Student: How does a small helical binder grip a surface crowded with carboxylates, with only scattered hydrophobic side chains among them? The target is a DinB-like domain-containing protein from Deinococcus.

Target sequence: MSVLKSFLMGGQGMASVDRILADLTLEGATRRFEGLPYTVYDLIWHIELCQNLLLQGLAEEQSEIRFPPASEQWPQNQPDEEAFEDLISRVRAGVYEASELAGDPEDLSERDREILEDIAAHNAYHWGQVVVLRRLLGSWPGKEQGA

Starting binder: MSLALKAWKLFRRAIDDPSKTPEEVYREIEDRLDEFPEAARDALRELAREVLEALRRGKRDLREYYSKPYEILRAAQ

Computed backbone of the complex, before any changes:
Amino acid sequence: MSVLKSFLMGGQGMASVDRILADLTLEGATRRFEGLPYTVYDLIWHIELCQNLLLQGLAEEQSEIRFPPASEQWPQNQPDEEAFEDLISRVRAGVYEASELAGDPEDLSERDREILEDIAAHNAYHWGQVVVLRRLLGSWPGKEQGA
Amino acid sequence: MSLALKAWKLFRRAIDDPSKTPEEVYREIEDRLDEFPEAARDALRELAREVLEALRRGKRDLREYYSKPYEILRAAQ
């Protein structure tokens, strides 16, 4: 497994994405803590948005990938159960999509590799925030298992 | 760029374009199938027809159609 694929999937030096998403409920994902700006749901929604825009940019071969203003990079509405389950499915599928492309790093142009590296780094930063929040919720799978 | 990556880019770019009708998506893919080995063309064309049908039905989750072109071409190497 390439280093880039490993960072996208997690499991080396950080929890795997499959573990981070395991057993997450809508109630836990939308719980807000005083003084914290984003819920678990907000963070996952943000990961999915940015990951998808970067994958679209990778496919379009344009020199510039355009992101919406920062205020529009976060959810505007509260999810129902269907929207939440759809989001979890979409973010997981996007991680797998990026990971598949990263499996042969010598096939990638410098541009394509840099886009996948952007996905990996941005995702990892926010996955760390998700794990911290899940620990605060008491919903991190398996007490005292892994960091 | 490998043919697998090229196929992934073709399908995802065509499907993601909000200005295209389902028929325009199919035509864009079909018009470029000659850029791929003859052995892969029937599988890619069949997949493009599945995309057309999914888009006509208003299927919202199209992500399976992004990975399949890549897998078809990787298997042909």

Tutor: It has to cover those greasy spots while giving nearby charges a partner or access to water, here mainly using helices 1 and 4. All structures and outcomes are computed predictions, not measurements.

Student: The first trial is L5Q+K9L. Binder Leu5 grazes target Leu101, Asp107 and Asp112; Lys9 lies against target Leu58 and Ala59 and pairs with Asp112. How well does the variant bind?

Tutor: Probably far less well, with no reliable placement. Losing a salt bridge and some hydrophobic surface could both matter. The starting design remains the parent sequence.

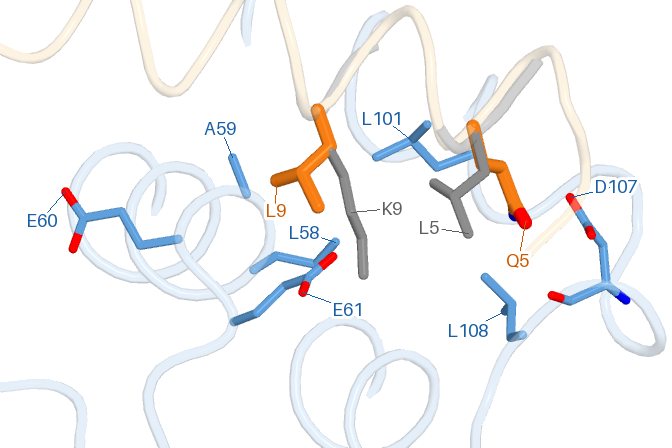
L5Q+K9L overlaid on the parent's pose near target Leu58, Ala59 and Leu101, with old side chains gray, new ones orange and target residues blue. Dashes in these pictures mark polar contacts in a single prediction; the text follows the consensus of the predictions, so the two can differ.

Student: Binder Arg12 meets target Asn52, Ala59 and Glu97, and Arg63 touches target Ala93. Does R12I+R63F weaken or strengthen the grip?

Tutor: It is predicted to weaken it greatly, leaving no dependable pose. Isoleucine cannot replace arginine's hydrogen bond to Asn52 or salt bridge to Glu97, though the phenylalanine may share the blame.

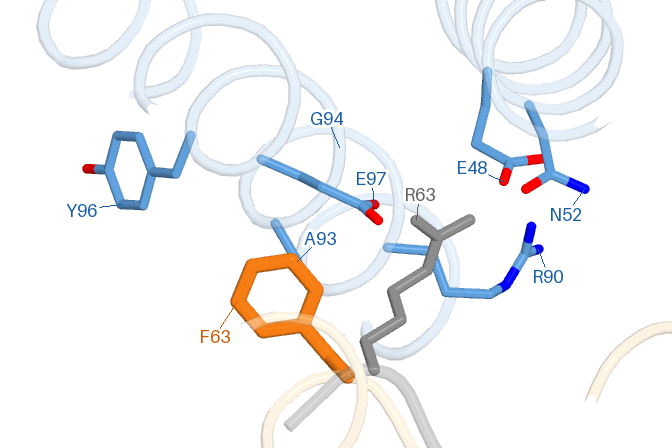
R63F overlaid on the parent's pose near target Arg90, Ala93 and Tyr96.

Student: K9R+R63E alters the binder's contacts with target Asp112 and Ala93. Is it worse than the parent sequence?

Tutor: Yes, far worse in the prediction, and its position is unresolved. Position 9 stays positive, so arginine's shape or the new acid on an acidic target may be responsible.

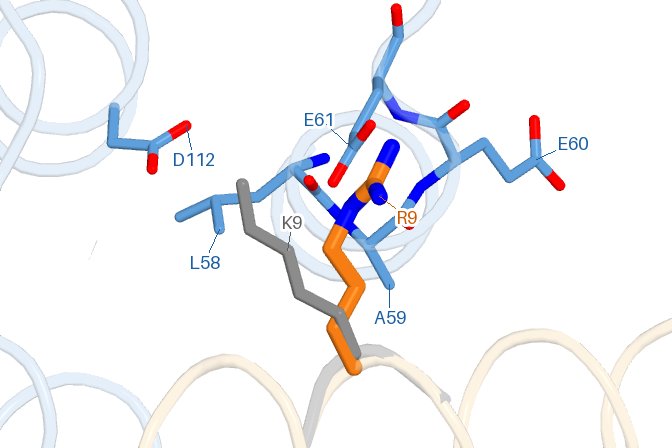
K9R overlaid on the parent's pose near target Leu58, Ala59 and Asp112.

Student: K9N+E71D replaces that same lysine and shortens binder Glu71, which sits near the like charge of target Glu100. Can it out-bind the parent sequence?

Tutor: No, it is expected to fall far short, with no convincing docking. Plausibly the salt bridge is missed, while aspartate retains the negative charge.

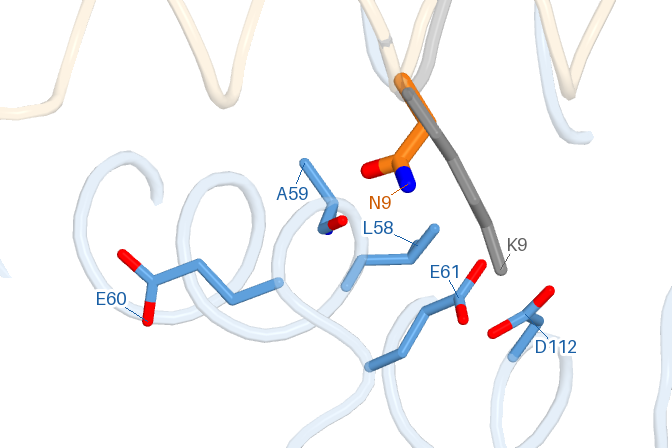
K9N overlaid on the parent's pose near target Ala59, Glu61 and Asp112.

Student: Binder Asp16, on helix 1, rests against target Gln56. How does it bind after D16T?

Tutor: Probably better, so D16T is carried forward. Threonine still touches Gln56, and binder Ser67 now reaches target Tyr96, although binder Asp61 and Arg63 approach like charges. Removing an acid near target Glu60 may explain the gain.

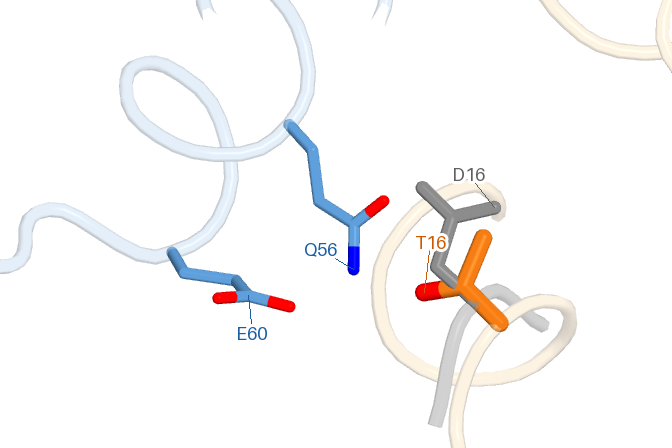
D16T beside target Gln56 and Glu60.

Student: Binder Trp8 covers target Leu55, Leu58, Ala59 and Leu101, and packs against and hydrogen-bonds to Glu97. What does W8H do to the grip?

Tutor: The prediction is that it weakens it. Histidine retains Glu97 and Leu101 but loses Leu55, Leu58 and Ala59, and several helix 4 contacts disappear. The smaller ring apparently cannot span the hydrophobic patch.

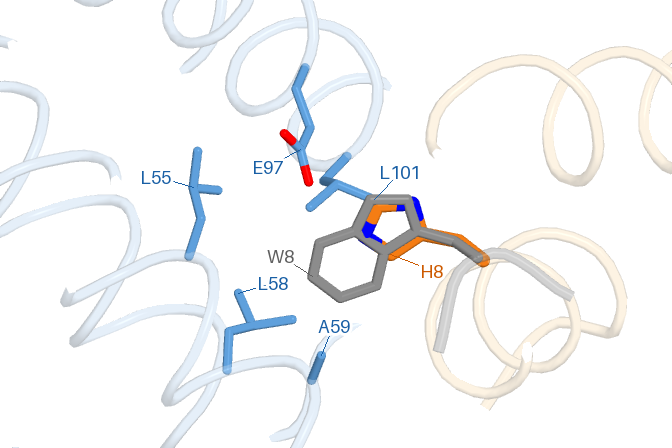
W8H among target Leu55, Leu58, Ala59, Glu97 and Leu101.

Student: Binder Lys9 now pairs with target Glu61 and Asp112, while Arg13 leans on target Ala59 and Glu60. Is K9A+R13H worse?

Tutor: Yes, predicted binding is much worse, without a settled pose. Giving up both positive charges beside this acidic stretch is a likely cause.

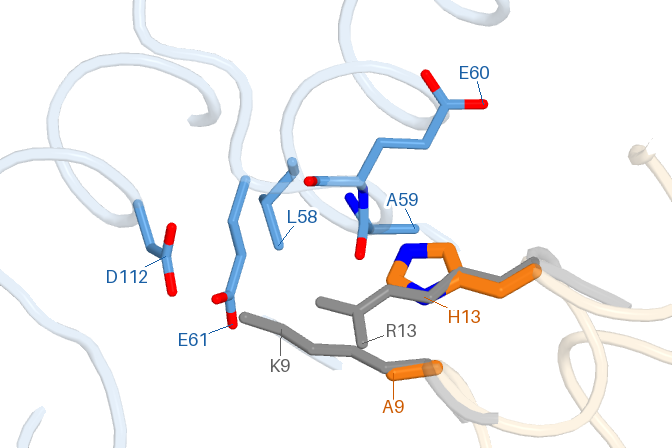
K9A+R13H overlaid on the parent's pose near target Glu60, Glu61 and Asp112.

Student: On helix 4, binder Arg63 pairs with target Glu48 but crowds target Arg90, and Arg74 pairs with target Glu100. Can R63S+R74K beat the parent sequence?

Tutor: Yes, the model says it can, and both are kept. Ser63 only brushes Arg90 and Ala93, Lys74 pairs with target Asp104, and binder Asp61 no longer sits close to target Asp86. Reduced repulsion may help, but neither substitution is isolated.

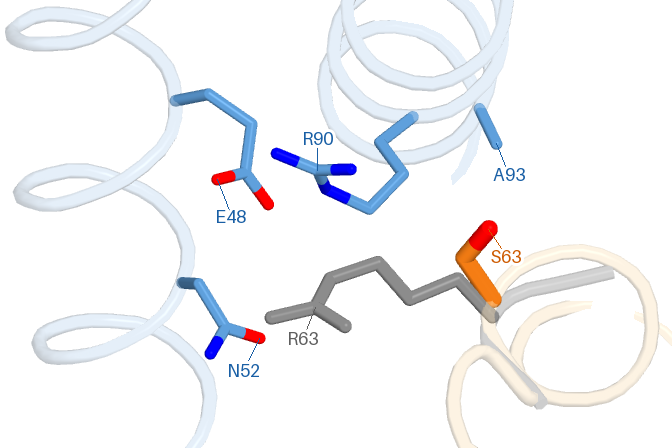
R63S near target Glu48, Arg90 and Ala93.

Student: Binder Arg12 bonds to target Asn52, Gln56 and Glu97, and Lys74 to Asp104. How does R12H+K74D bind?

Tutor: Probably far less well; no trustworthy complex emerges. Histidine lacks arginine's reach and dependable charge, and aspartate would face another acid, so either could hurt.

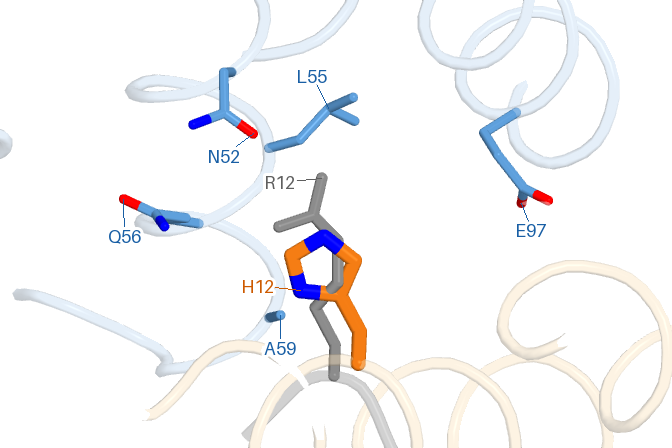
R12H near target Asn52, Gln56 and Glu97.

Student: Binder Leu5 touches target Asp107, and Lys9 bridges to Glu61 and Asp112. Does L5I+K9P tighten or loosen the grip?

Tutor: It is expected to loosen it sharply, leaving the placement uncertain. Proline lacks a backbone NH and may distort helix 1, besides removing the charge.

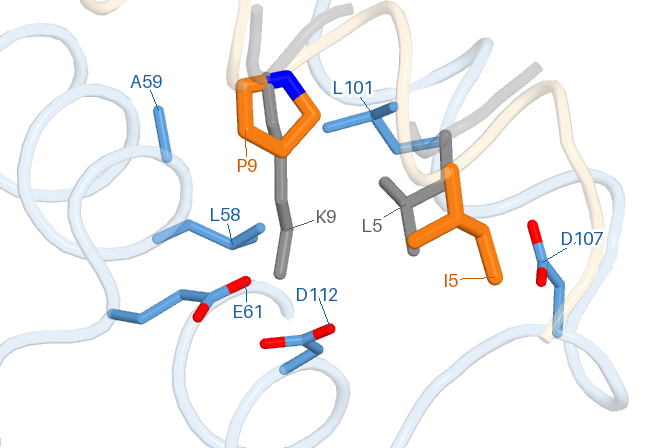
L5I+K9P overlaid on the parent's pose near target Glu61, Asp107 and Asp112.

Student: W8M+S63D replaces the tryptophan on the target's leucine patch and the serine skimming target Arg90. Is it worse?

Tutor: Yes, far worse as modelled, with no firm pose. Methionine offers neither the broad ring nor its hydrogen-bond donor, which would fit the histidine result, though the added acid confounds this.

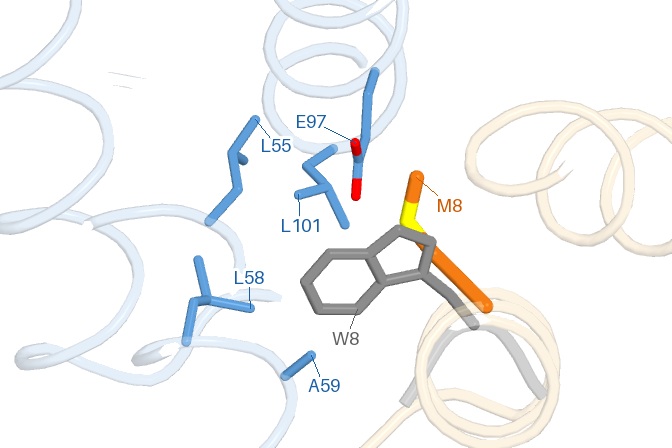
W8M among target Leu55, Leu58, Glu97 and Leu101.

Student: Binder Arg13 contacts target Ala59 and Glu60, and Tyr66 lies on target Glu97. Can R13F+Y66F out-bind the parent sequence?

Tutor: No, it is predicted to fall far short. Phe13 keeps only Glu60 and Phe66 stays on Glu97, while binder Arg12 and Thr16 lose their hydrogen bonds to target Gln56. Less polar rings may suit these acidic neighbours poorly.

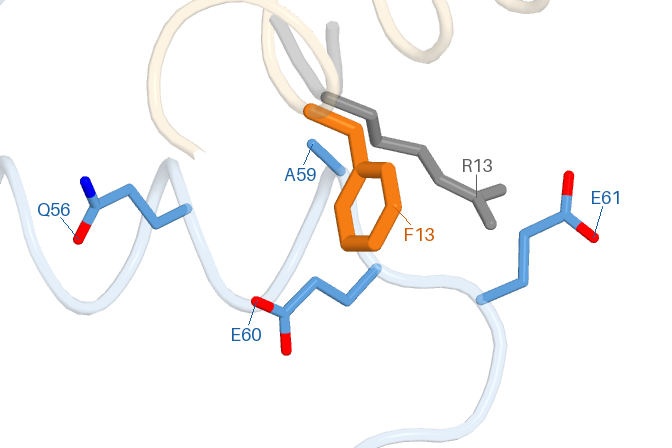
R13F near target Gln56, Ala59, Glu60 and Glu61.

Student: Binder Asp61, in a loop, touches target Arg90, and Ser67 touches target Tyr96. How is binding after D61N+S67A?

Tutor: Probably better, and both join the parent sequence. Asn61 hydrogen-bonds to target Asp86 and Ser89 while staying against Arg90. Ala67 packs against Tyr96 and Glu97, and binder Tyr70 gains a hydrogen bond to target Asp104. An amide can donate to Asp86 where an acid would be repelled, and alanine favors helices, so both may contribute.

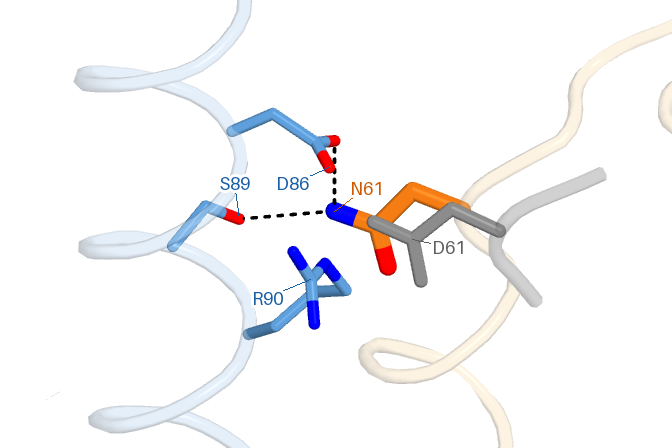
D61N beside target Asp86, Ser89 and Arg90.

Student: Binder Lys9 now rests on target Ala59 and pairs with Glu61; Lys74 still pairs with Asp104. Which way does K9F+K74L move the grip?

Tutor: Toward much weaker predicted binding, with no credible pose. Removing salt bridges from both helices at once may be too costly.

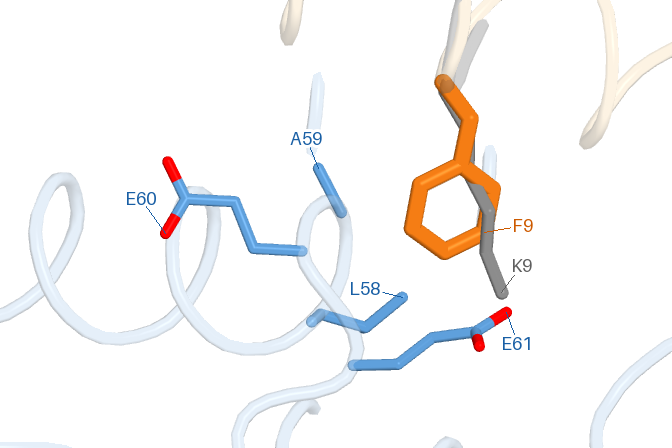
K9F overlaid on the parent's pose near target Ala59, Glu60 and Glu61.

Student: K9E alone changes that partner of target Glu61. Is it worse than the parent sequence?

Tutor: Yes, far worse by prediction, and it cannot be placed reliably. This substitution stands alone, and attraction turning into repulsion is the likely reason.

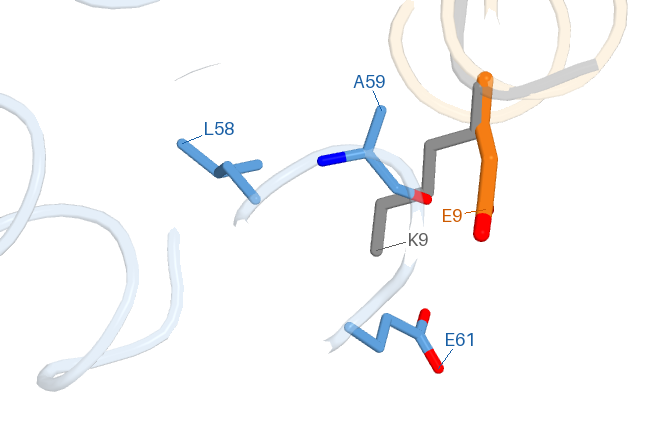
K9E overlaid on the parent's pose near target Leu58, Ala59 and Glu61.

Student: K9Y+A67V replaces that lysine and the alanine against target Tyr96 and Glu97. Can it bind more tightly?

Tutor: No, it is computed to fall well short, lacking a stable placement. Either the large ring or the branched valine might crowd the interface.

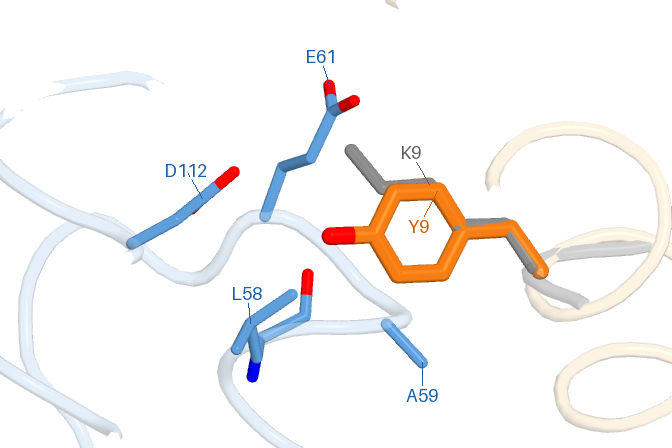
K9Y overlaid on the parent's pose near target Leu58, Ala59 and Glu61.

Student: Binder Ser2, in the opening loop, touches target Asp107. How does S2A bind?

Tutor: Probably about as well, so the parent sequence stays. Alanine just grazes Asp107, and binder Met1 moves against it. The hydroxyl seems dispensable.

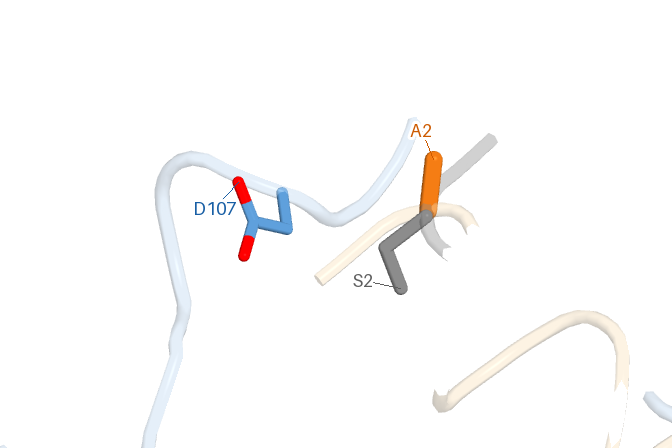
S2A beside target Asp107.

Student: Binder Glu71 packs against and hydrogen-bonds to target Tyr96 but lies near Glu100, while Lys74 holds Asp104. Does E71R+K74M strengthen or weaken the grip?

Tutor: It weakens the predicted grip. Arg71 gains a salt bridge to Glu100 but leaves Tyr96, and Met74 finds no lasting partner. Binder Tyr70 also loses Asp104, Ala67 loses Tyr96, and Arg12 loses target Leu55. The new ion pair apparently cannot repay those losses.

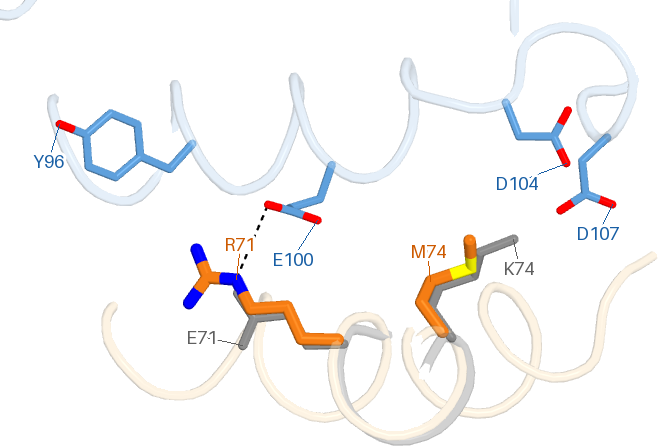
E71R+K74M near target Tyr96, Glu100 and Asp104.

Student: K9I+E71K replaces the binder's partners for target Glu61 and Tyr96. Is it worse?

Tutor: No, they are predicted to be comparable, and the parent sequence stands. Ile9 only skims target Ala59, Lys71 lies against Glu100, and binder Lys74 gains a salt bridge to target Asp107. So Lys9 is not indispensable. Better charge matching on helix 4 may offset its loss, though the contacts do not fully explain why isoleucine is tolerated.

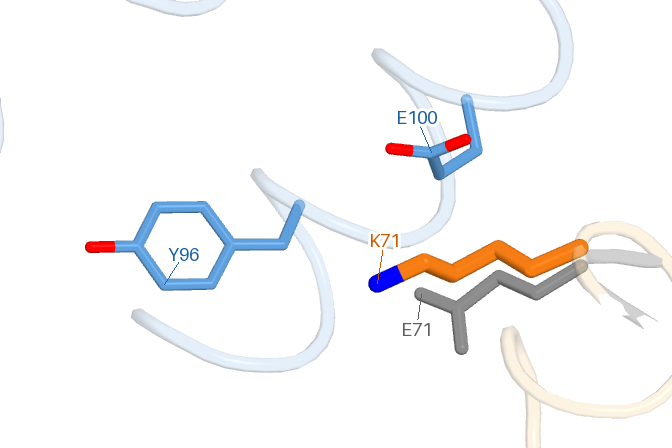
E71K beside target Tyr96 and Glu100.

Student: Which design is best overall?

Tutor: The one carrying D16T+D61N+R63S+S67A+R74K. It is predicted to bind far better than the start, with a confidently modelled interface.

Final binder: MSLALKAWKLFRRAITDPSKTPEEVYREIEDRLDEFPEAARDALRELAREVLEALRRGKRNLSEYYAKPYEILKAAQ

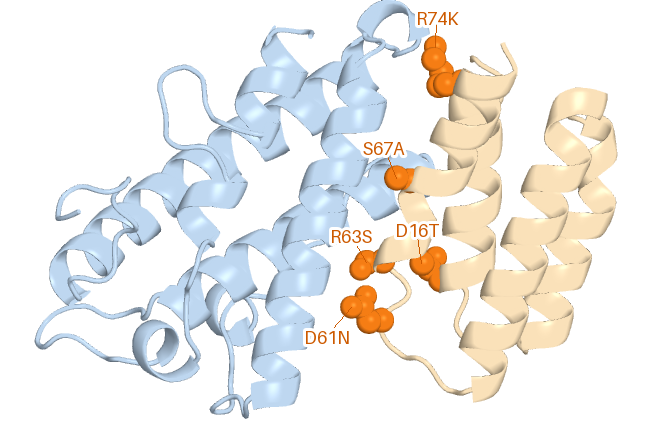
The final complex, with the target pale blue, the binder pale orange and side chains that differ from the start as orange spheres.

Student: What does this target want from a binder?

Tutor: On helix 1, the predictions favor Trp8 spanning the target's leucine patch and bonding to Glu97, Arg12 reaching target Asn52, Gln56 and Glu97, positive side chains at 9 and 13 near target Glu61, and neutral Thr16 against target Gln56.

Elsewhere they favor an amide at 61 for target Asp86 and Ser89, small residues at 63 and 67, tyrosines at 66 and 70 along target Glu97 to Asp104, and Lys74 paired with Asp104. Much of that evidence comes from paired substitutions or unchanged contacts, so it is less certain.

They disfavor shrinking Trp8, putting an acid at 9, and giving up salt bridges without compensation. Proline within helix 1 also looks risky.